# Designing a minibinder for a CAP domain

A lone tryptophan sits in a helix at this binding site, close to an exposed strand and a loop rich in acidic residues. The target is a CAP domain-containing protein from Myxococcales, and the binder is a 65-residue miniprotein. Every structure and outcome here comes from computational prediction rather than experiment.

Target sequence: MLRPGVPALFCCLSSLACGIDPLTAADLGDAPLCAGVDIWPTVSADGEEALLDEIDDLRRAGAKCGMEMITGVGPLELSPALQCAARLHAGDLIRHPELEVDHEGSDGSSALARANAAGYDGIARQELLAGDFVEASALVDAWLHNAAHCRAILDADLDHLGVGRAQTREGDRIVWVVVTGQERR

Starting binder: MRFRIADLGPLSDSSPEAREARRRARRLARAILETTDLEYVEIEMEIGGHRFSIMVFPRDDDRDR

Modelled complex:
């Protein structure tokens, strides 16, 4: 065996890049189901970070939600468990296009059940779903058109969030999942 | 071409009836957008004590902006 095939030489070159999207690792805690989503496509992980930044900016600035002016509120802390739950659901919705954008998972799970299974130790509050927004900024702008979504993001009682984004390989379908929570007590 | 959707609902499970109502609401919103020049359609629903808020926006043309 003098020359193994191309794998060693081409793993760093074109054939690996053509067949595999870049991946990003995250520490999502110890719940067993989270091992399936702690390695994530970089395009989606970057989108998740962009949405986290947009939400943080919105909360800092405040906004008019319907007729109510909400002044700035405190930042949310990223919860690894809520990020796990959000990624699990986003991935589930991408794999099951007949669900479109639905809060119930393909296994019948609720958002609350997913947060608990992921090991979230707070009180889950709301789940916001979005489909086919390409940019995080466009999604946040859309939320501001609706008083209920706007208030859900600007709720002063929240302490934690998690964001999951998934897309088809072609990028022609995108799902965003945001789960919010509050510290016990 | 895909409509852009935002959906806010309760954490606890909804009945099959509530899920079907939300699917029908999305279809209605799409039909309205296909036949008008509205910027978006917003539908609020209450089913079994649970409130749902759905927004549907026209297909995104950001690729050519």
């Amino acid at each position: 065996m003098l020359r193994p095939g191309v794998p060693a030489l081409f793993c760093c070159l074109s054939s690996l890049a053509c067949g595999i999207d870049p991946l990003t690792a995250a520490d999502l805690g110890d719940a067993p189901l989270c091992a399936g989503v702690d390695i994530w496509p970089t395009v989606s992980a970057d989108g998740e970070e962009a949405l986290l930044d947009e939400i943080d900016d919105l909360r800092r600035a405040g906004a008019k939600c319907g007729m109510e002016m909400i002044t700035g509120v405190g930042p949310l802390e990223l919860s690894p468990a809520l990020q796990c739950a959000a990624r699990l659901h986003a991935g589930d919705l991408i794999r099951h296009p007949e669900l479109e954008v639905d809060h119930e998972g393909s296994d019948g799970s609720s958002a609350l059940a997913r947060a608990n299974a992921a090991g979230y130790d707070g009180i889950a509050r709301q789940e916001l779903l979005a489909g086919d927004f390409v940019e995080a900024s466009a999604l946040v702008d859309a939320w501001l058109h609706n008083a209920a979504h706007c208030r859900a993001i600007l709720d002063a009682d929240l302490d934690h969030l998690g964001v999951g984004r998934a897309q088809t390989r072609e990028g022609d379908r995108i799902v965003w999942v945001v789960v919010t929570g509050q510290e016990r007590r | 071409m895909r409509f852009r959707i935002a959906d806010l609902g309760p954490l606890s499970d909804s009945s099959p009836e509530a899920r079907e109502a939300r699917r029908r609401a999305r279809r209605l919103a799409r039909a309205i957008l296909e036949t008008t020049d509205l910027e978006y359609v917003e539908i609020e629903m209450e089913i079994g004590g649970h409130r749902f808020s759905i927004m549907v926006f026209p297909r995104d043309d950001d690729r050519d902006r």

The binder's first strand pairs with the target's exposed strand, its helix offers arginines to the acidic loop, and its other strands cover the region around Trp143. Residues numbered 99 and above belong to the target, and all lower numbers to the binder. Each step mutates the running best, initially the starting design.

## Step 1: M55I

M55I leaves predicted binding about level with the running best. Met55, on the third strand, touches the target's Ala142, Trp143, Asn146 and His149, while the shorter isoleucine reaches only Asn146. That extra reach seems dispensable, but without a gain, methionine stays.

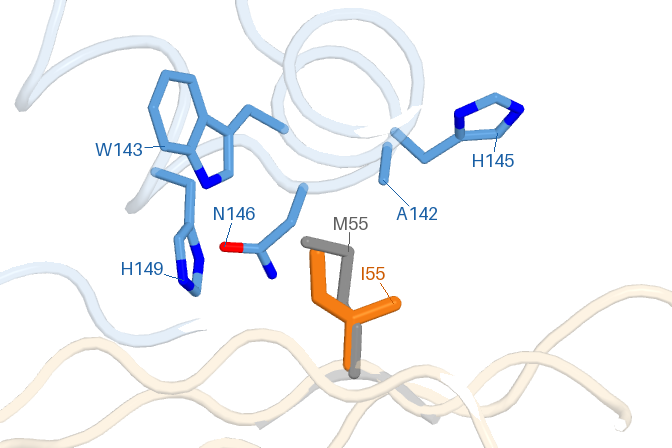
M55I near the target's Trp143, Asn146 and His149, with the old side chain gray, the new one orange and target residues blue. These views use one predicted model apiece and draw its polar contacts as dashes; the text goes by what most predictions agree on, which may be fewer bonds.

## Step 2: F57Y

The F57Y variant is predicted to bind worse. Both rings pack from the third strand against the target's Phe133 and Ala142, but Tyr40 loses His145 and Glu44 loses its hydrogen bond to Asn146. The added hydroxyl may suit this nonpolar patch poorly, and Phe57 stays.

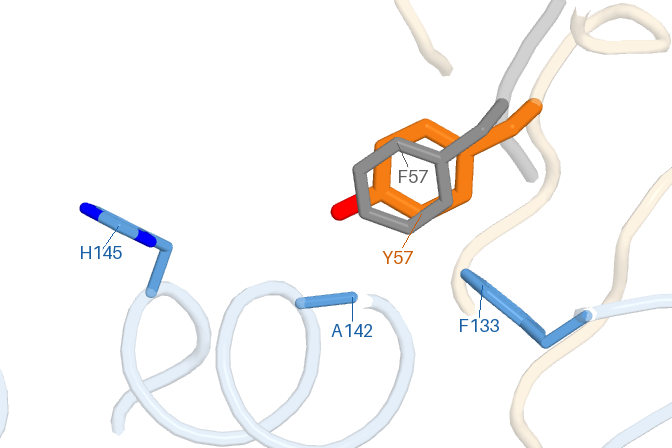
F57Y beside the target's Phe133 and Ala142.

## Step 3: L11K

L11K brings a predicted loss in complex formation. Leu11, in the loop after the first strand, makes backbone hydrogen bonds to Ala111 and Leu112 and packs against Ala124, Arg125 and Gln126. Lysine keeps those bonds and trades Gln126 packing for Leu112, while Gly9 gains a backbone bond to Glu127. A positive charge near Arg125 may be the cost, and leucine stays.

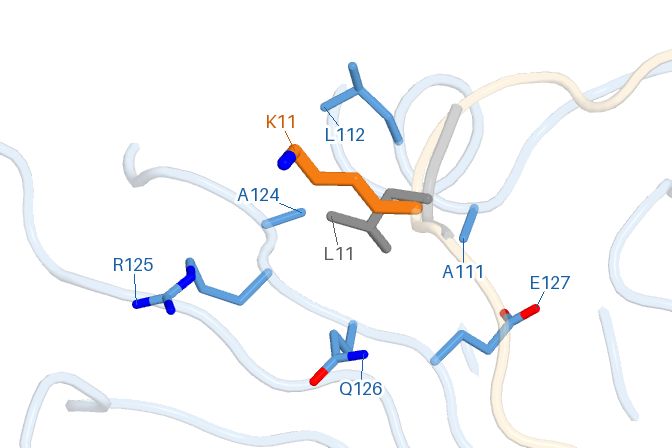
L11K among the target's Leu112, Arg125 and Gln126.

## Step 4: E44D

With E44D, recognition of the target is expected to continue much as before. On the second strand, either acid hydrogen-bonds to Asn146, so length apparently matters little. Glutamate is retained.

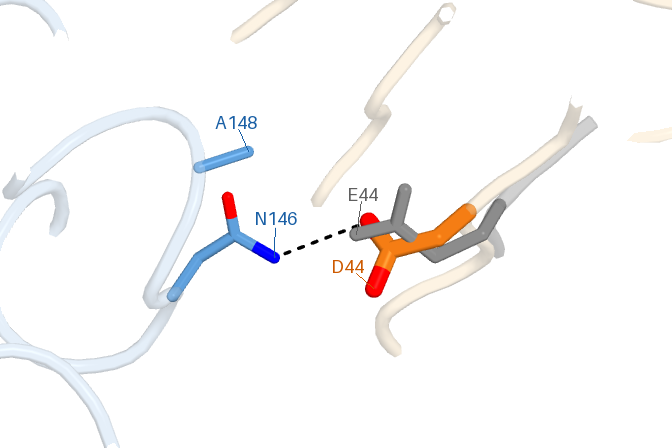
E44D near the target's Asn146 and Ala148.

## Step 5: A6F

A6F is predicted to reduce affinity sharply. Ala6, on the first strand, only grazes the target, whereas phenylalanine presses against Ala130, Phe133, Ala142, Trp143 and His149. Meanwhile Arg2, Tyr40 and Glu44 lose contacts. The ring probably overfills the space between the proteins, so added contact need not mean a better fit. Alanine stays.

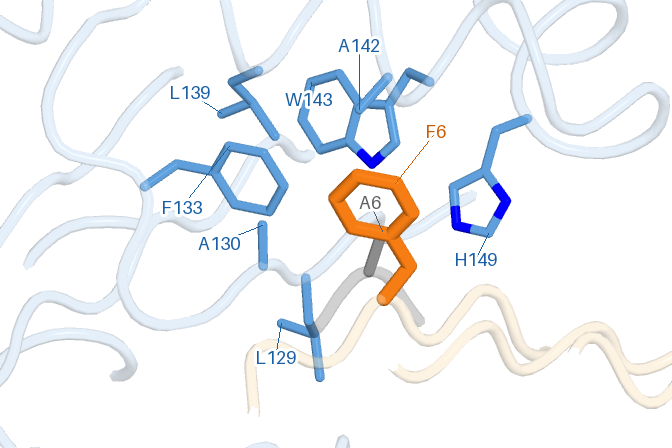
A6F among the target's Phe133, Trp143 and His149.

## Step 6: L8H

With L8H, the modelled binder holds the target far more loosely. Leu8, on the first strand, nestles among Gln126, Leu128, Ala148, His149 and Ala152. Histidine adds a hydrogen bond to Gln126 but loses both alanines, suggesting that a polar ring cannot replace aliphatic packing here. Leucine stays.

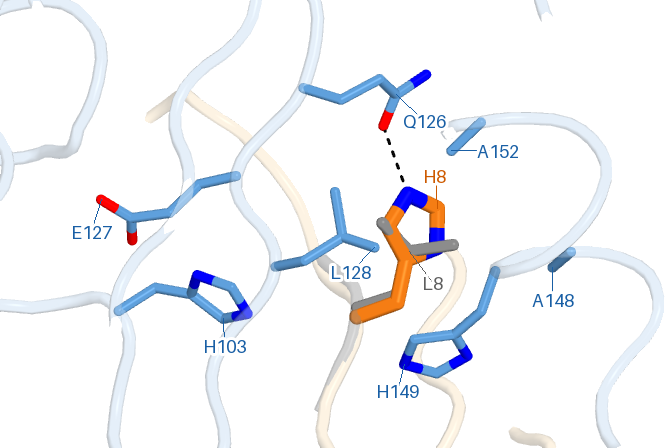
L8H among the target's Gln126, Leu128, Ala148 and Ala152.

## Step 7: R22K

R22K leaves predicted binding essentially flat. The helix residue Arg22 forms a salt bridge with Asp102, while lysine merely brushes His103. Arg23 also pairs with Asp102, which may cushion the loss. Arginine is retained.

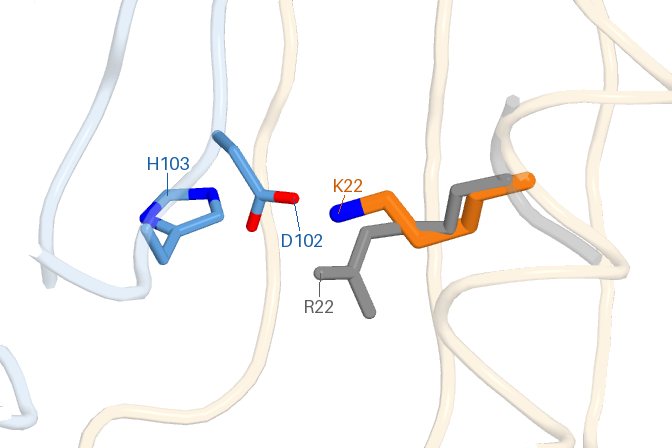
R22K near the target's Asp102 and His103.

## Step 8: Y40S

The Y40S variant is expected to bind worse. Tyr40 reaches from a loop to rest on His145, whereas serine makes no lasting contact, and Arg2 and Glu44 also lose interactions. The large ring probably steadies this edge of the interface, and it stays.

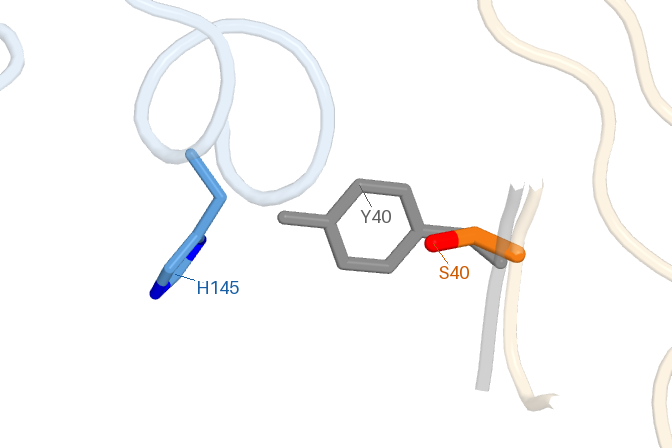
Y40S beside the target's His145.

## Step 9: L8D

L8D causes a large predicted loss in complex formation. Aspartate gives up leucine's packing and its backbone hydrogen bond to His149, and only skims Gln126. Together with L8H, this suggests that the pocket needs a hydrophobic occupant. Leu8 is kept.

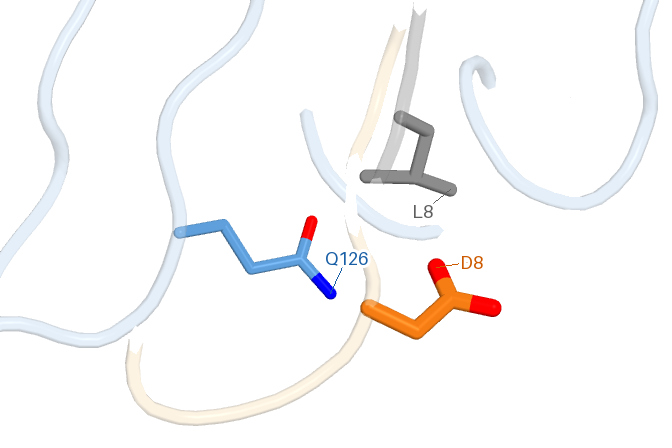
L8D near the target's Gln126, with the old binder superposed on the new pose.

## Step 10: D60E

With D60E, predicted recognition is practically unaltered. Asp60, in the binder's tail, hardly meets Val134, and glutamate finds no stable partner. The position seems peripheral, and aspartate stays.

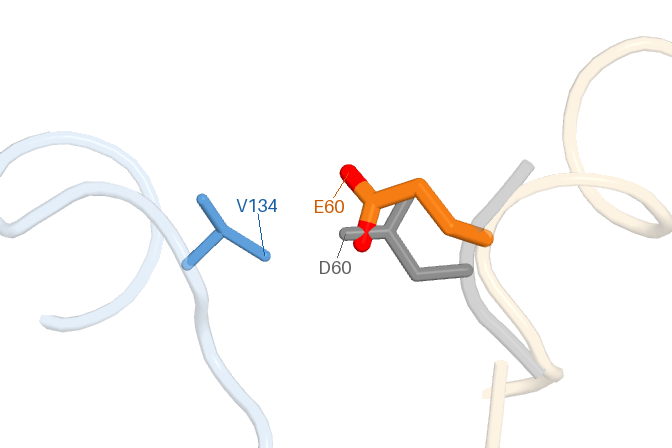
D60E near the target's Val134.

## Step 11: L11A

L11A is predicted to enhance affinity. Alanine keeps leucine's contacts, adds a backbone hydrogen bond to Arg125, and packs against Ala111 and Leu112 as well. Nearby, Gly9 bonds to the Glu127 backbone and Asp13 to Ser110. The smaller side chain probably lets the loop settle closer, and this variant becomes the running best.

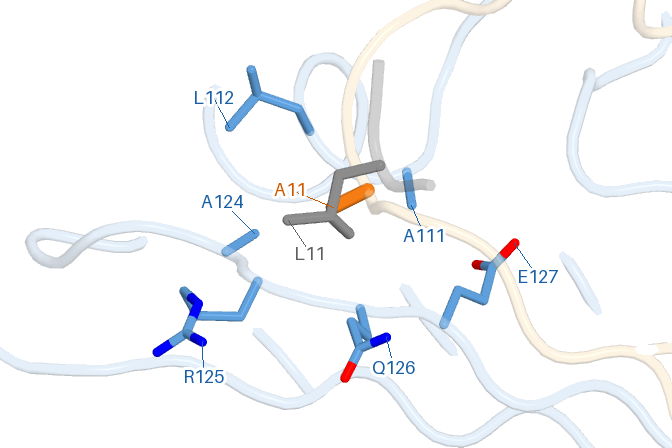
L11A among the target's Ala111, Leu112, Ala124 and Arg125.

## Step 12: S14A

With S14A, the binder is expected to hold the target about as before. Neither residue at this loop position makes sustained contact. Elsewhere, Arg22 trades its Asp102 salt bridge for packing on His103, with no evident net effect. Serine stays.

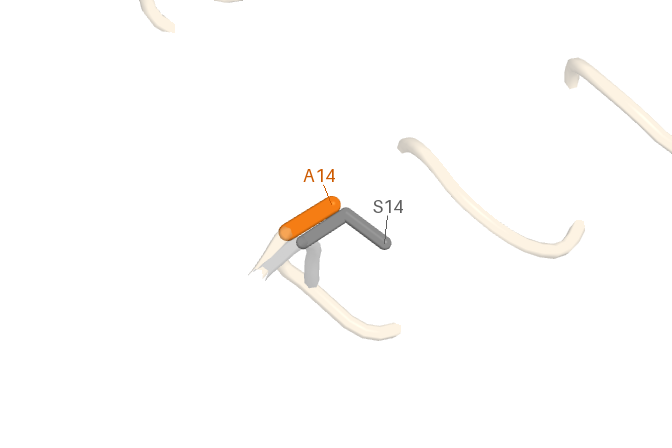
S14A, with no target residue close enough to be drawn.

## Step 13: A11G

A11G lowers predicted binding relative to the running best. Glycine preserves alanine's backbone hydrogen bonds but loses all its packing, and may loosen the loop. Position 11 thus seems to suit a small side chain better than a long one or none. Alanine stays.

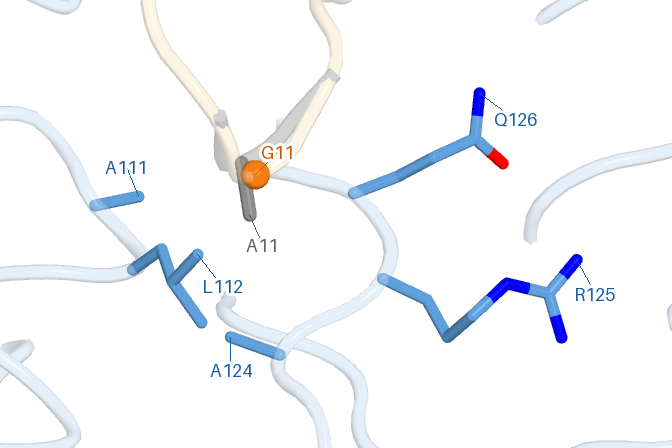
A11G among the target's Ala111, Leu112 and Arg125.

## Step 14: D7S

The D7S variant is predicted to bind better. Asp7, on the first strand, hydrogen-bonds to His103 and pairs with the Leu129 backbone. Serine keeps both interactions and packs against both residues, although Ala6 and Gly9 each lose a contact. Removing a negative charge near the target's acidic loop plausibly helps. D7S joins L11A in the running best.

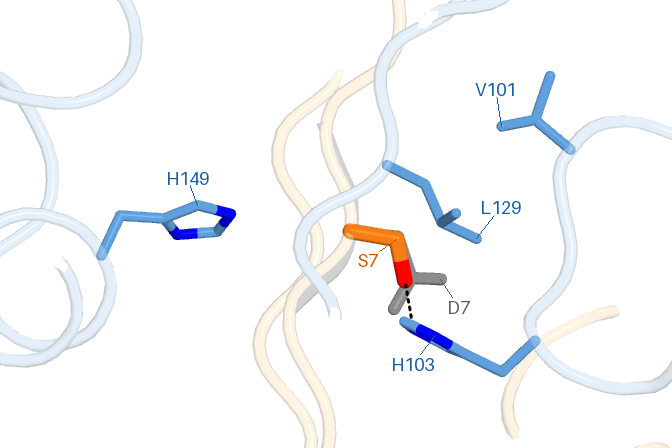
D7S beside the target's His103 and Leu129.

## Step 15: M55I

M55I, now on the new running best, makes no appreciable difference to predicted complex formation. Isoleucine keeps Asn146 and His149 but loses Trp143, while Ala6 regains packing on His149. Either hydrophobic side chain again seems adequate, and methionine stays.

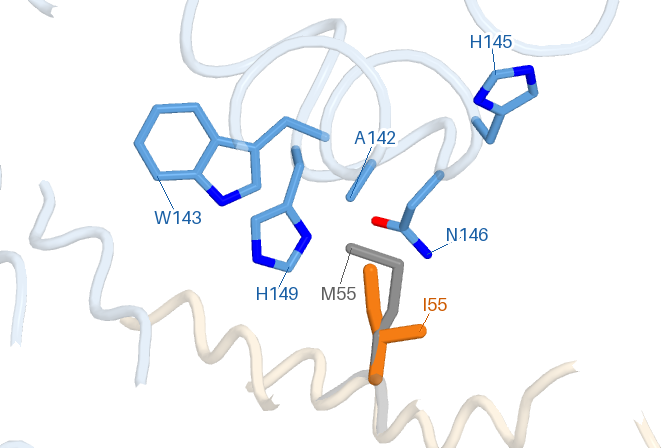
M55I near the target's Trp143, Asn146 and His149.

## Step 16: G9M

With G9M, recognition is expected to deteriorate. Methionine keeps this first-strand position's backbone bond to Glu127 and adds packing on His103, but Ser7 loses its packing on Leu129. The side chain may crowd the paired strands, or the backbone may need glycine's flexibility. Gly9 stays.

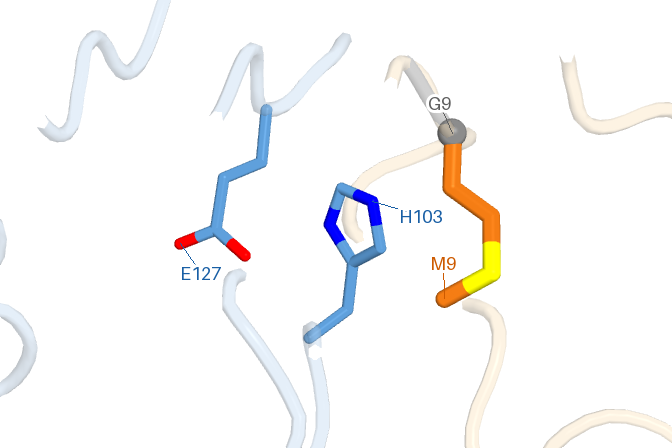
G9M beside the target's His103 and Glu127.

## Step 17: S53H

S53H is roughly neutral for predicted affinity. On the third strand, serine's hydrogen bond to Asn146 gives way to histidine packing on Ala148. Glu44 also loses its bond to Asn146, and Arg2 its salt bridge to Asp132. The new packing may compensate, but serine is retained.

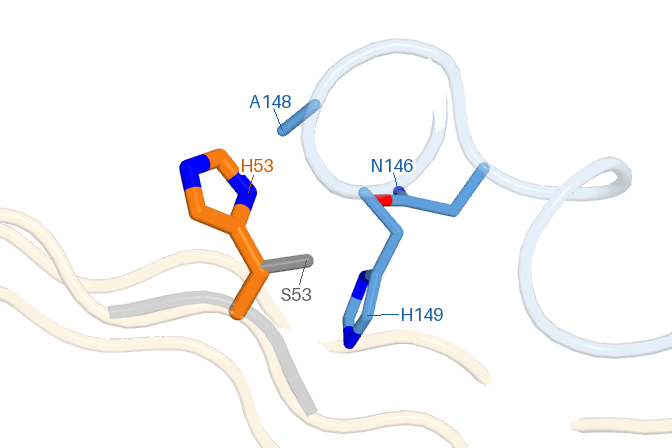
S53H near the target's Asn146 and Ala148.

## Step 18: S7N

With S7N, the modelled binder holds the target about as tightly as before. Asparagine keeps serine's contacts and adds hydrogen bonds to Asp102 and the Val101 backbone, while Arg26 loses its own bond to Val101. That both neutral residues do similarly well suggests that aspartate's charge is the drawback. Serine stays.

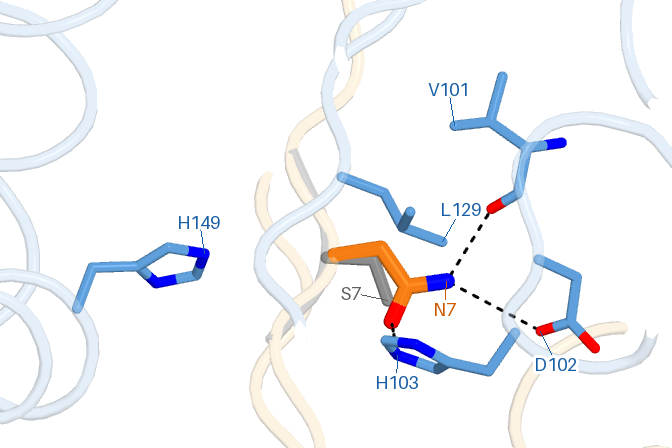
S7N among the target's Val101, Asp102, His103 and Leu129.

## The final design

The best design carries L11A and D7S. It is predicted to bind far better than the start, with a confidently modelled interface.

Final binder: MRFRIASLGPASDSSPEAREARRRARRLARAILETTDLEYVEIEMEIGGHRFSIMVFPRDDDRDR

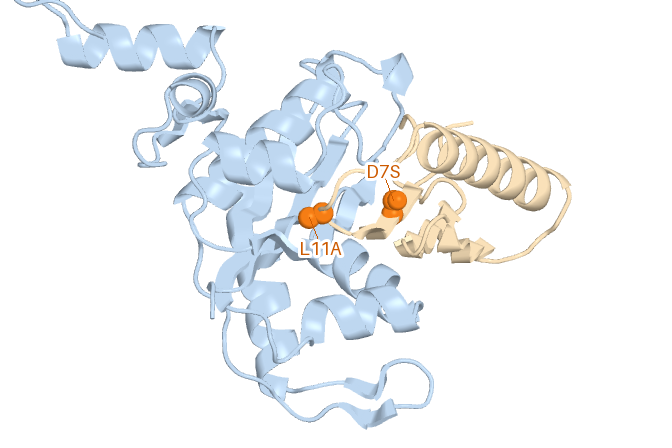
The final complex, with the target pale blue, the binder pale orange and the side chains changed by D7S and L11A as orange spheres.

## What this target wants

The predictions favor close backbone pairing between binder residues 5 to 11 and the target strand from Arg125 to Gly131. Along this stretch, they prefer alanine at 6, a neutral polar residue at 7 facing His103, leucine at 8 in the pocket by Leu128, glycine at 9 and alanine at 11.

Around that core, they favor Phe57 against Phe133 and Tyr40 against His145. Helix arginines complement the acidic loop, although only position 22 is tested. Positions 14, 22, 44, 53, 55 and 60 tolerate the substitutions tried.

The predictions argue most strongly against bulk at 6 and polar or charged residues at 8. They also disfavor aspartate at 7, methionine at 9, a long side chain or none at 11, serine at 40 and an added hydroxyl at 57.